Q: The target is an HNH nuclease domain-containing protein from Cupriavidus taiwanensis: MSSQKFSAAQREAIYKAHNGKCVYTRQLLDLASFHIDHVVPEELADDQTALEEVKRKLNLDEKFDLFGYANLLLATPGANMQKGSRVFNPDDCRFYLGIAEAKKPDVLGHLRVIAS

The starting nanobody, numbered sequentially along its chain, is: QVQLVESGGGLVQPGGSLRLSCAASGSIFGISMTGWYRQAPGKQRELVAHIFSSGSTNYADSVKGRFTISRDNAKNTVYLQMNSLKPEDTAVYYCNEIRVEPDDDSGRYRYVEDSWGQGTQVTVSS

Here is the predicted structure of the unmutated complex.
Amino acid sequence: MSSQKFSAAQREAIYKAHNGKCVYTRQLLDLASFHIDHVVPEELADDQTALEEVKRKLNLDEKFDLFGYANLLLATPGANMQKGSRVFNPDDCRFYLGIAEAKKPDVLGHLRVIAS
Amino acid sequence: QVQLVESGGGLVQPGGSLRLSCAASGSIFGISMTGWYRQAPGKQRELVAHIFSSGSTNYADSVKGRFTISRDNAKNTVYLQMNSLKPEDTAVYYCNEIRVEPDDDSGRYRYVEDSWGQGTQVTVSS
């Protein structure tokens, strides 16, 4: 799970942008107890060589933000189906990153509403 | 827009087998994940299995070793082979597809909302 911390506003905005559904199981999640998952693992922040290799394999540019909304998805804590090694297959990673990237504008939009 | 049609459901005895089909039609671009989900009366819809356009697969623990998901790209059809069926497998089975398409103009991806089939009933009863 993530050591990255999220405000209540950030958690709500991410939840709403993803329609409250686990990306892996498509089950509706409880706003009080969902997890936020990093597609590209956040521990790569401590291994520059590994991070650059992953960026190359996934064709990610230098602006890719490991802690940005385009790397974040909703998940259930116990999604056994989604505990597989999906991070190892570049095409499957691109699928998940594509979802997160497409949802980023919605996250930002919800944050603006919540903050006002 | 992609349309999904399920078929292959029916009534079968415990221990029997069925093969479900999910045929996709319409424009098919990008990266996809196609899955089978099931819903029994009074229960929440749950994931059974899914397969990526890459060929990678995942299964719910309750069906591992009994069910196999596969894909025929030439027919745009995903199959669920269900063996050693049990009464608890009784449910309406739904096919779902999620697709992500590159938006070449912006360099971003477009999320295509879930496409769901109409469902096919599987009943396992002696």
């Amino acid at each position: 799970m993530s050591s990255q911390k999220f405000s209540a506003a950030q958690r709500e905005a991410i939840y709403k942008a993803h329609n409250g559904k686990c990306v892996y199981t498509r089950q509706l999640l409880d706003l009080a107890s969902f997890h936020i998952d990093h597609v590209v693992p956040e521990e790569l922040a401590d291994d520059q060589t590994a991070l650059e290799e992953v960026k190359r394999k996934l064709n990610l540019d230098e602006k890719f933000d490991l802690f940005g909304y385009a790397n974040l998805l909703l998940a259930t804590p116990g999604a056994n189906m989604q505990k597989g090694s999906r991070v190892f297959n570049p095409d499957d990673c691109r699928f998940y990153l594509g979802i997160a990237e497409a949802k980023k504008p919605d996250v930002l939009g919800h944050l603006r509403v919540i903050a006002s | 827009q992609v349309q999904l049609v399920e078929s292959g459901g029916g009534l079968v005895q415990p221990g029997g087998s069925l093969r479900l089909s999910c045929a996709a039609s319409g424009s098919i671009f990008g990266i996809s994940m196609t899955g089978w989900y099931r819903q029994a009366p009074g229960k929440q819809r749950e994931l059974v299995a899914h397969i990526f356009s890459s060929g990678s697969t995942n299964y719910a623990d309750s069906v591992k070793g009994r069910f196999t998901i596969s894909r025929d790209n030439a027919k745009n059809t995903v199959y669920l082979q269900m063996n050693s069926l049990k009464p608890e497998d009784t449910a309406v089975y739904y096919c779902n597809e999620i697709r992500v398409e590159p938006d070449d103009d912006s360099g971003r991806y477009r999320y295509v909302e879930d496409s769901w089939g109409q469902g096919t009933q599987v009943t396992v009863s002696s």

A: All structures and outcomes here are computed, so calling a design better or worse reflects a predicted interface, never a measured affinity.

Q: The first step puts aspartate in place of Ser54, alanine in place of Ser56 and methionine in place of Tyr109. Both CDR2 serines hydrogen-bond to target Asp92, Ser56 also to target Asn89, and Tyr109 in CDR3 rests on target Gly98. What happens?

A: Predicted affinity decreases sharply, and no reliable pose emerges. Removing the serine hydroxyls and bringing a negative charge near target Asp92 may both hurt, but the mutations cannot be judged separately.

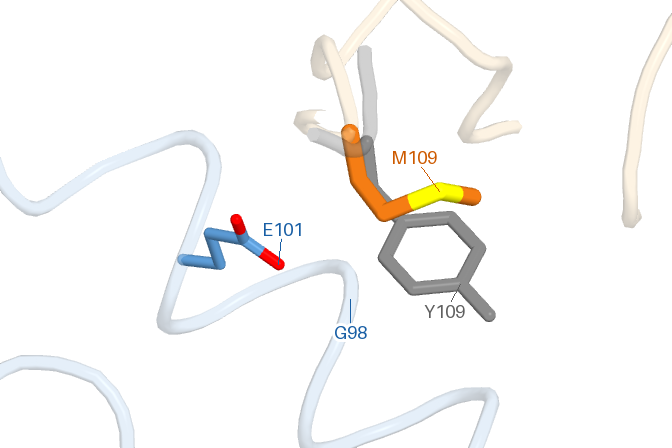
Methionine in place of Tyr109 by target Gly98 and Glu101, with the old side chain gray, the new one orange and target residues blue. These views use one predicted model apiece and draw its polar contacts as dashes; the text goes by what most predictions agree on, which may be fewer bonds.

Q: What about threonine in place of Ile31, a CDR1 residue lying against target Arg94 and Phe95?

A: It is predicted to be harmless but is not kept. Threonine only grazes target Phe95, which suggests that isoleucine's fuller contact is dispensable.

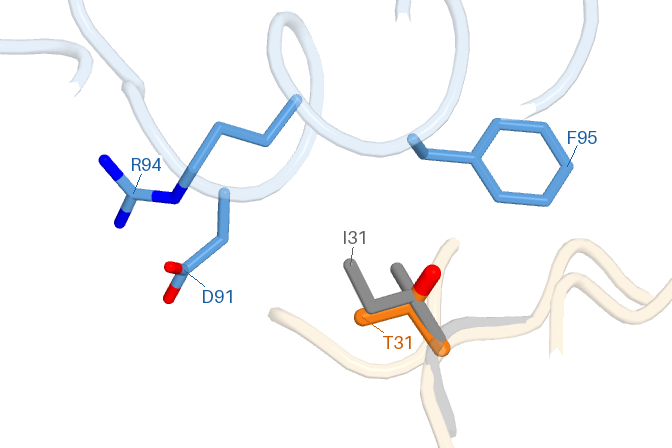
Threonine in place of Ile31, with target Asp91, Arg94 and Phe95.

Q: And valine in place of Gly107, which has no lasting target contact from CDR3?

A: The ranking stays about level, so glycine remains. Valine makes no lasting contact either, which probably explains the indifference.

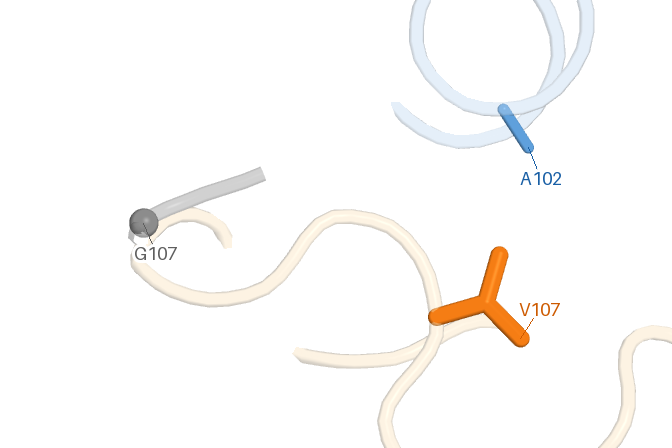
Valine in place of Gly107 near target Ala102, with the old binder overlaid on the new pose.

Q: Next come glycine in place of Ser56, glycine in place of Arg108 and glutamate in place of Tyr111. Ser56 bonds to target Asn89 and Asp92. In CDR3, Arg108 touches target Glu101, while Tyr111 hydrogen-bonds to target Arg26 and leans on target Ile99 and Lys103.

A: This is a predicted loss. Glu111 still touches target Ile99 and forms a salt bridge with target Lys103, but the glycines hardly reach their partners. The new charge pair apparently cannot repay the lost hydrogen bonds and packing.

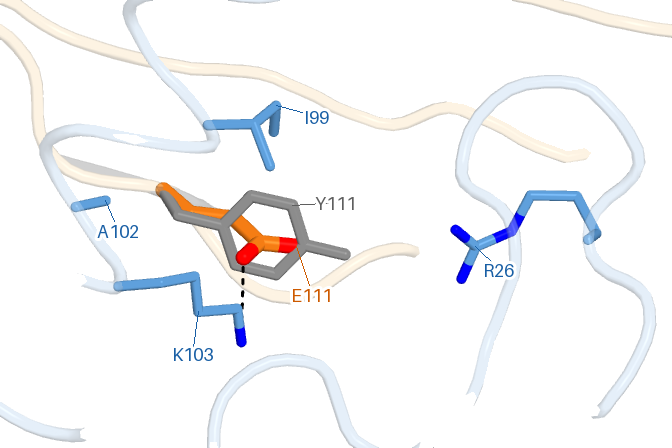
Glutamate in place of Tyr111, with target Arg26, Ile99, Ala102 and Lys103.

Q: How does alanine in place of Ile31 fare with leucine in place of Ser32? Ile31 meets target Arg94 and Phe95, and Ser32 just brushes the latter.

A: The design ranks far lower and has no dependable pose. Since threonine is tolerated at 31, the bulky leucine may be disturbing CDR1, though alanine could also be too small.

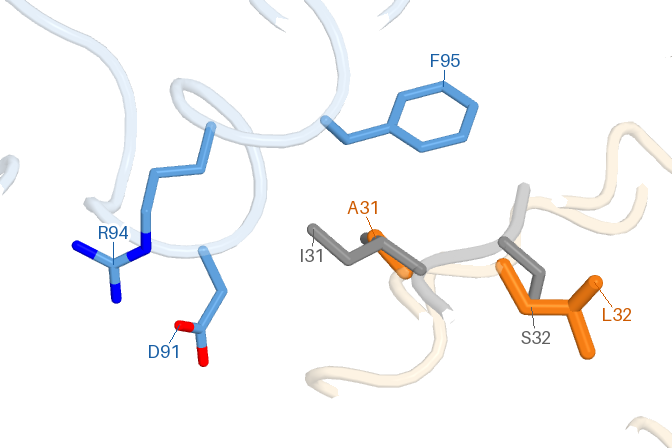
Alanine in place of Ile31 and leucine in place of Ser32, with target Asp91, Arg94 and Phe95.

Q: Take serine in place of Tyr59 and methionine in place of Ile98. Tyr59 in CDR2 stays clear of the target, while Ile98 in CDR3 sits against target Arg26 and Phe95.

A: Predicted affinity increases, making this the best design so far. Met98 keeps the same partners, and Ser59 has none. Elsewhere, binder Met33 reaches target Tyr96, binder Gln44 hydrogen-bonds to target Gln27, and the backbone of binder Tyr109 bonds to target Glu101. Flexible methionine may let the surfaces settle together, though Ser59 could contribute indirectly.

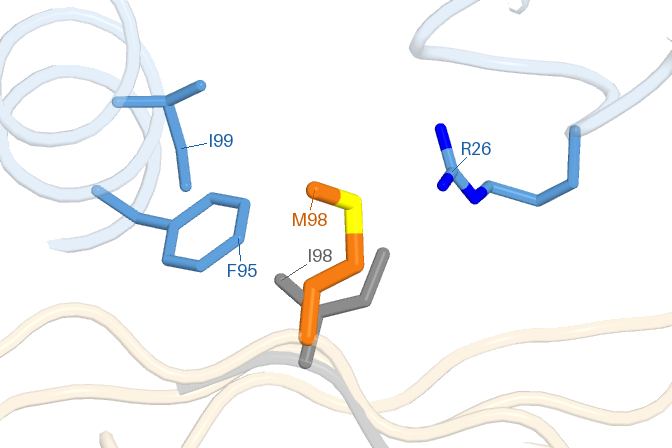
Methionine in place of Ile98, with target Arg26, Phe95 and Ile99.

Q: What follows from glutamate in place of Met33 and tryptophan in place of Asn96? Met33 in CDR1 contacts target Phe95 and Tyr96, and the binder's Asn96 in CDR3 skims target Arg26.

A: A large predicted loss follows, with no trustworthy pose. A carboxylate may suit the aromatic patch poorly, and tryptophan may crowd target Arg26.

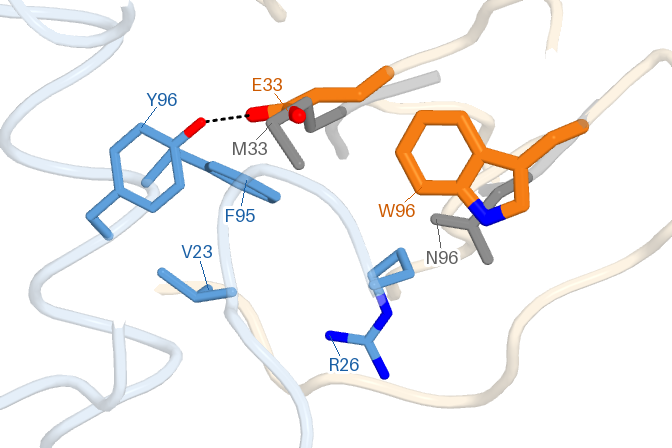
Glutamate in place of Met33 and tryptophan in place of Asn96, with target Val23, Arg26, Phe95 and Tyr96.

Q: Suppose glutamate in place of Met33 comes instead with proline in place of Asp114. Met33 lies on the same target rings, and Asp114 in CDR3 forms a salt bridge with target Arg26.

A: The pair is predicted to be very harmful. Glu33 takes up a bridge to target Arg26 and keeps target Phe95, but Pro114 makes almost no contact, and binder Arg108 loses target Glu101. Moving the acid seems a poor substitute, and proline may also distort the loop.

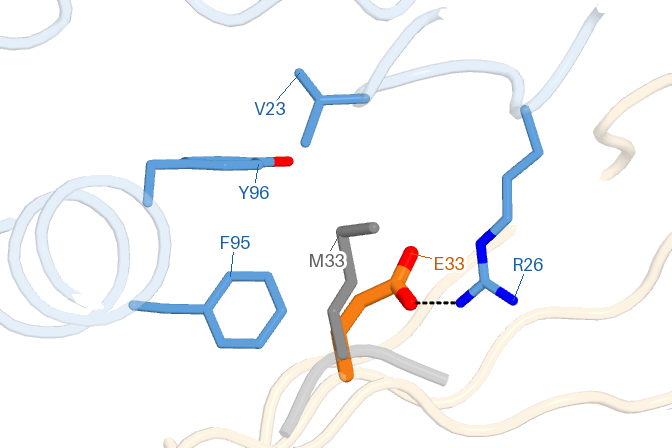
Glutamate in place of Met33, with target Val23, Arg26, Phe95 and Tyr96.

Q: How about lysine in place of Ser56 and valine in place of Asp114? The serine bonds to target Asn89 and Asp92, the aspartate to target Arg26.

A: Predicted affinity decreases steeply. Lys56 scarcely meets its partners despite its complementary charge, and Val114 loses touch with the target, although binder Glu113 picks up target Arg26. Precisely placed short polar groups probably matter more than charge alone.

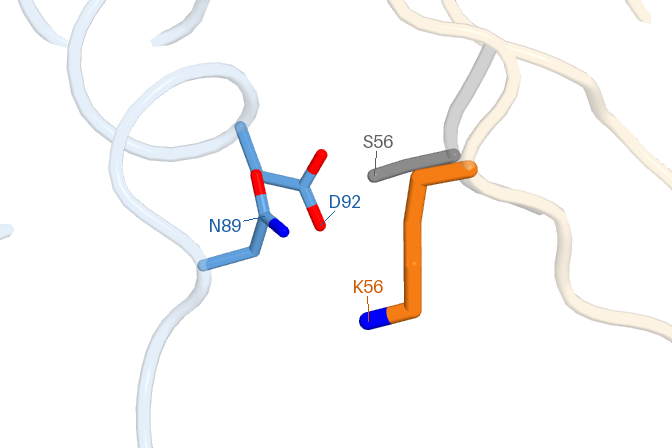
Lysine in place of Ser56, with target Asn89 and Asp92.

Q: Now consider aspartate in place of Asn96, which lightly touches target Arg26, and isoleucine in place of Met98, which rests on target Arg26 and Phe95.

A: The variant ranks lower. Asp96 gains a salt bridge to target Arg26 and Ile98 keeps both partners, but binder Met33 leaves target Tyr96 and binder Gln44 leaves target Gln27. Those contacts arrived with Met98, so the reversal may be responsible, though the added acid could share the blame.

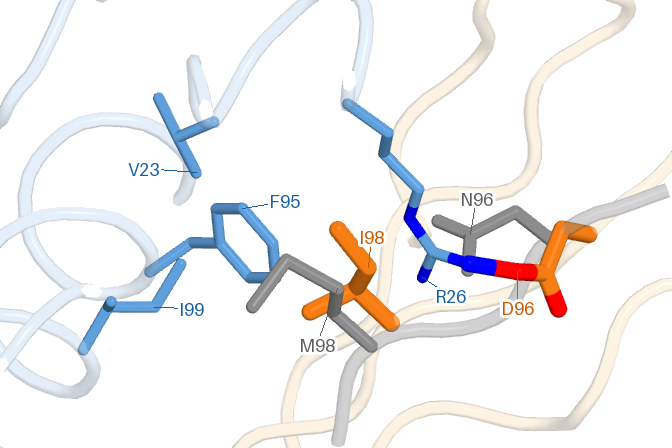
Isoleucine in place of Met98 and aspartate in place of Asn96, with target Val23, Arg26, Phe95 and Ile99.

Q: What does valine in place of Ser54 do? In the best design so far, this serine sits against target Asp91.

A: It is predicted to be helpful and is carried forward. Val54 also sits against target Asp91, and the backbone of binder Ser56 gains a hydrogen bond to target Asp92, while binder Arg110 leaves target Pro105. The branched side chain may fill the space better and steady CDR2.

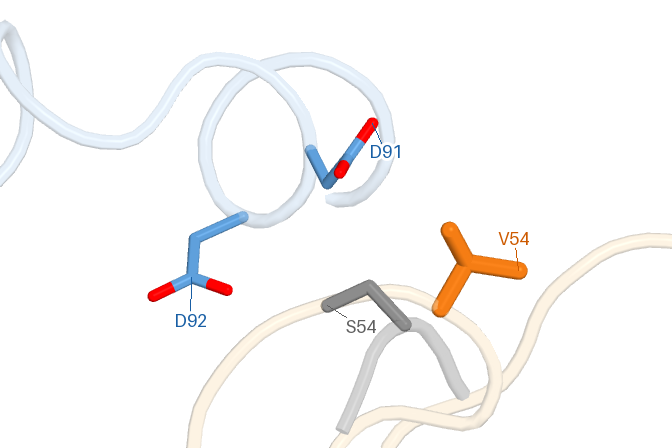
Valine in place of Ser54, with target Asp91 and Asp92.

Q: Another step combines valine in place of Asn58, tyrosine in place of Asn96 and glutamate in place of Asp114. Asn58 in CDR2 grazes target Asp92, Asn96 grazes target Arg26, and Asp114 now bridges target Lys21 and Arg26.

A: The result is a predicted loss. Val58 remains marginal, and binder Tyr96 stacks against and hydrogen-bonds to target Arg26. Glu114 holds that arginine but misses target Lys21, and the backbone bond from binder Ser56 disappears. Aspartate's shorter reach may fit better, though this step does not isolate it.

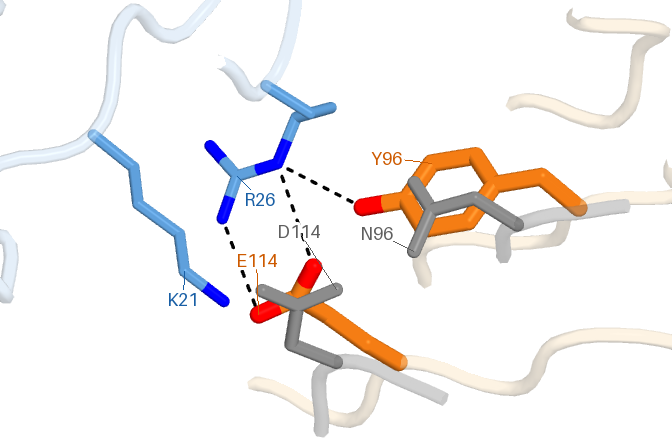
Glutamate in place of Asp114 and tyrosine in place of Asn96, with target Lys21 and Arg26.

Q: What about arginine in place of Ile31, arginine in place of Met33 and isoleucine in place of Met98? All touch target Phe95, and they also meet target Arg94, Tyr96 and Arg26, respectively.

A: Predicted affinity is essentially unchanged, and the mutations are not kept. Arg31 retains its position's partners. Arg33 lies on target Phe95 and hydrogen-bonds to target Tyr96 and the backbone of target Val23, but approaches the like-charged target Arg26. Ile98 loses that arginine, and binder Tyr109 loses its backbone bonds, so gains and costs may cancel.

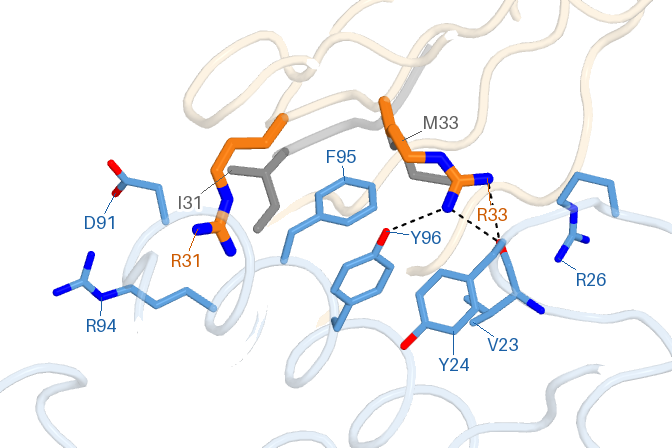
Arginine in place of both Met33 and Ile31, with target Val23, Arg26, Arg94, Phe95 and Tyr96.

Q: And phenylalanine in place of Ser56 with glycine in place of Val100? Ser56 bonds to target Asp92, and Val100 in CDR3 nestles against target Phe95, Gly98 and Ile99.

A: The design ranks much lower, without a credible pose. Phenylalanine removes a hydroxyl and adds bulk, while glycine probably leaves a hollow against the target helix. Either could be enough.

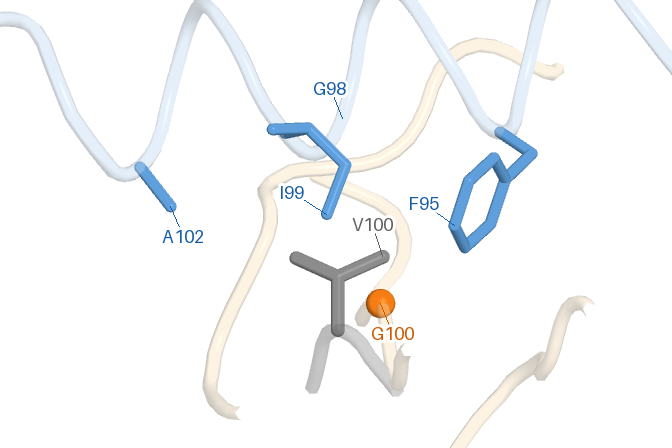
Glycine in place of Val100, overlaid on the earlier design's pose, with target Phe95, Gly98, Ile99 and Ala102.

Q: Consider leucine in place of Ile31, arginine in place of Met33 and leucine in place of Met98. The old residues again surround target Phe95, also touching target Arg94, Tyr96 and Arg26.

A: This is a predicted gain and becomes the best design so far. Leu31 keeps target Arg94 and Phe95, and Arg33 makes the same bonds as in its earlier appearance, still near target Arg26. Leu98 covers target Arg26 and Phe95 and adds target Ile99. Because the earlier Arg33 variant only breaks even, the difference points to one or both leucines, plausibly through better nonpolar fit.

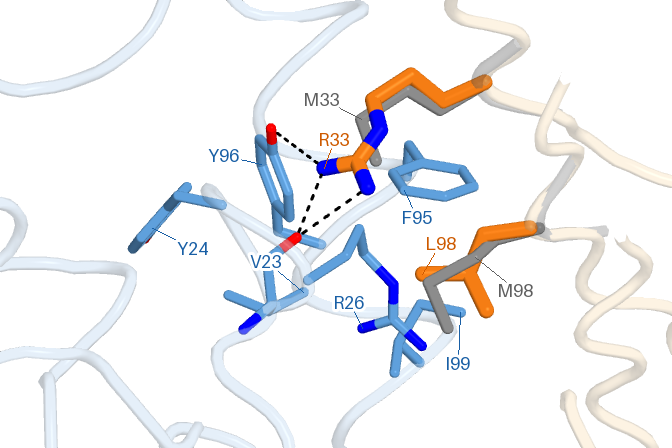
Arginine in place of Met33 and leucine in place of Met98, with target Val23, Arg26, Phe95, Tyr96 and Ile99.

Q: What happens with phenylalanine in place of Val100 and histidine in place of Arg108? Val100 fits against target Phe95, Gly98 and Ile99, and Arg108 pairs with target Glu101.

A: Predicted affinity decreases greatly, and the pose becomes uncertain. The ring may be too big for valine's space, and the shorter, mostly neutral histidine is unlikely to preserve the salt bridge.

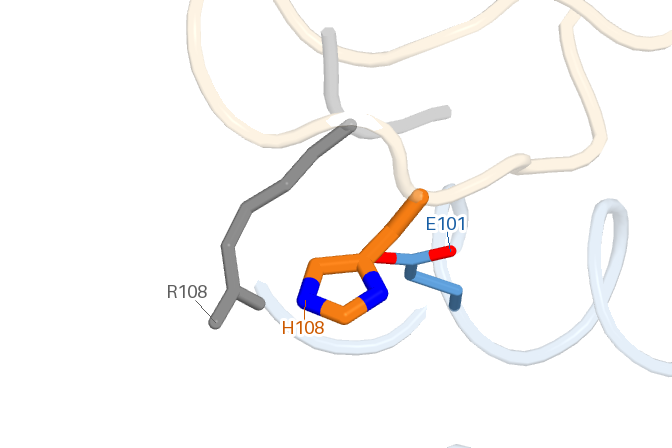
Histidine in place of Arg108, overlaid on the earlier design's pose, with target Glu101.

Q: How do methionine in place of Tyr109 and proline in place of Asp114 fare? Tyr109 covers target Gly98 and bonds backbone to backbone with target Ala102, while Asp114 bridges target Lys21 and Arg26.

A: They are predicted to be severely harmful, leaving no convincing pose. Proline cannot form those bridges, and methionine may cover the exposed glycine less well than a flat ring.

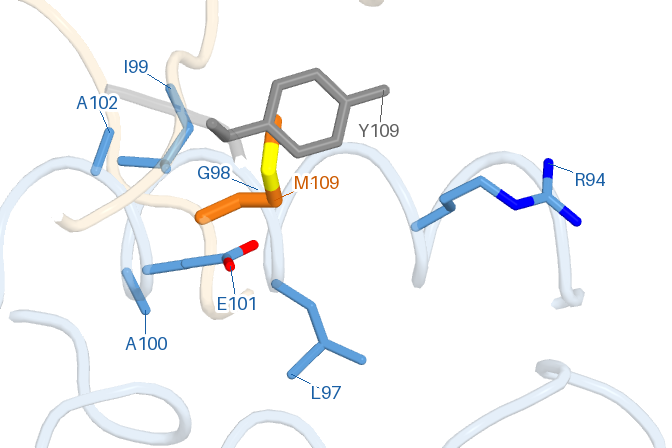
Methionine in place of Tyr109, overlaid on the earlier design's pose, with target residues including Gly98, Glu101 and Ala102.

Q: And histidine in place of Phe52 with glutamine in place of Asp114? Phe52 in CDR2 presses on target Asp92, Phe95 and Tyr96, and Asp114 holds target Lys21 and Arg26.

A: The predicted loss is large, and no pose is well supported. Histidine is smaller and more polar, and glutamine is uncharged, so both the aromatic packing and the charge pairing probably suffer.

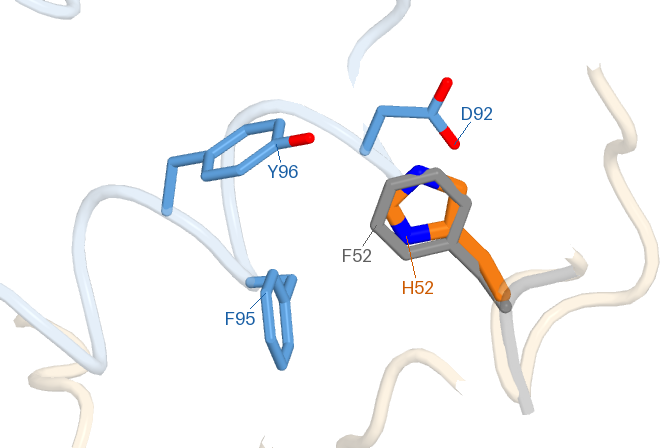
Histidine in place of Phe52, overlaid on the earlier design's pose, with target Asp92, Phe95 and Tyr96.

Q: Which design ranks highest overall?

A: It carries Leu31, Arg33, Val54, Ser59 and Leu98, and it ranks far higher than the start, with a confidently predicted interface.

Its sequence is: QVQLVESGGGLVQPGGSLRLSCAASGSIFGLSRTGWYRQAPGKQRELVAHIFSVGSTNSADSVKGRFTISRDNAKNTVYLQMNSLKPEDTAVYYCNELRVEPDDDSGRYRYVEDSWGQGTQVTVSS

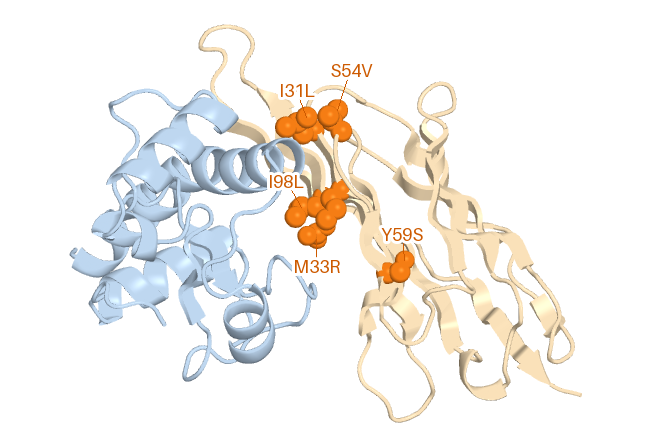
The whole final complex, with the target pale blue, the binder pale orange and side chains that differ from the start as orange spheres.

Q: What does this target want from a binder?

A: The predictions favor a snug, largely nonpolar cradle around target Phe95, formed by binder Leu31, Phe52, Leu98 and Val100. Position 31 accepts varied side chains, while 100 seems to need a medium size. At binder position 33, methionine or arginine can lie along target Phe95 and reach target Tyr96.

Around that core, they favor binder Val54 against target Asp91, Ser56 bonding to target Asp92, Arg108 facing target Glu101, Tyr109 over target Gly98, and Asp114 between target Lys21 and Arg26.

They argue against replacing binder Ser56 or Asp114, placing glutamate at 33, or putting glycine or phenylalanine at 100, although each warning rests on combined mutations. Extra bonds to target Arg26 bring no predicted gain in variants that give up established contacts.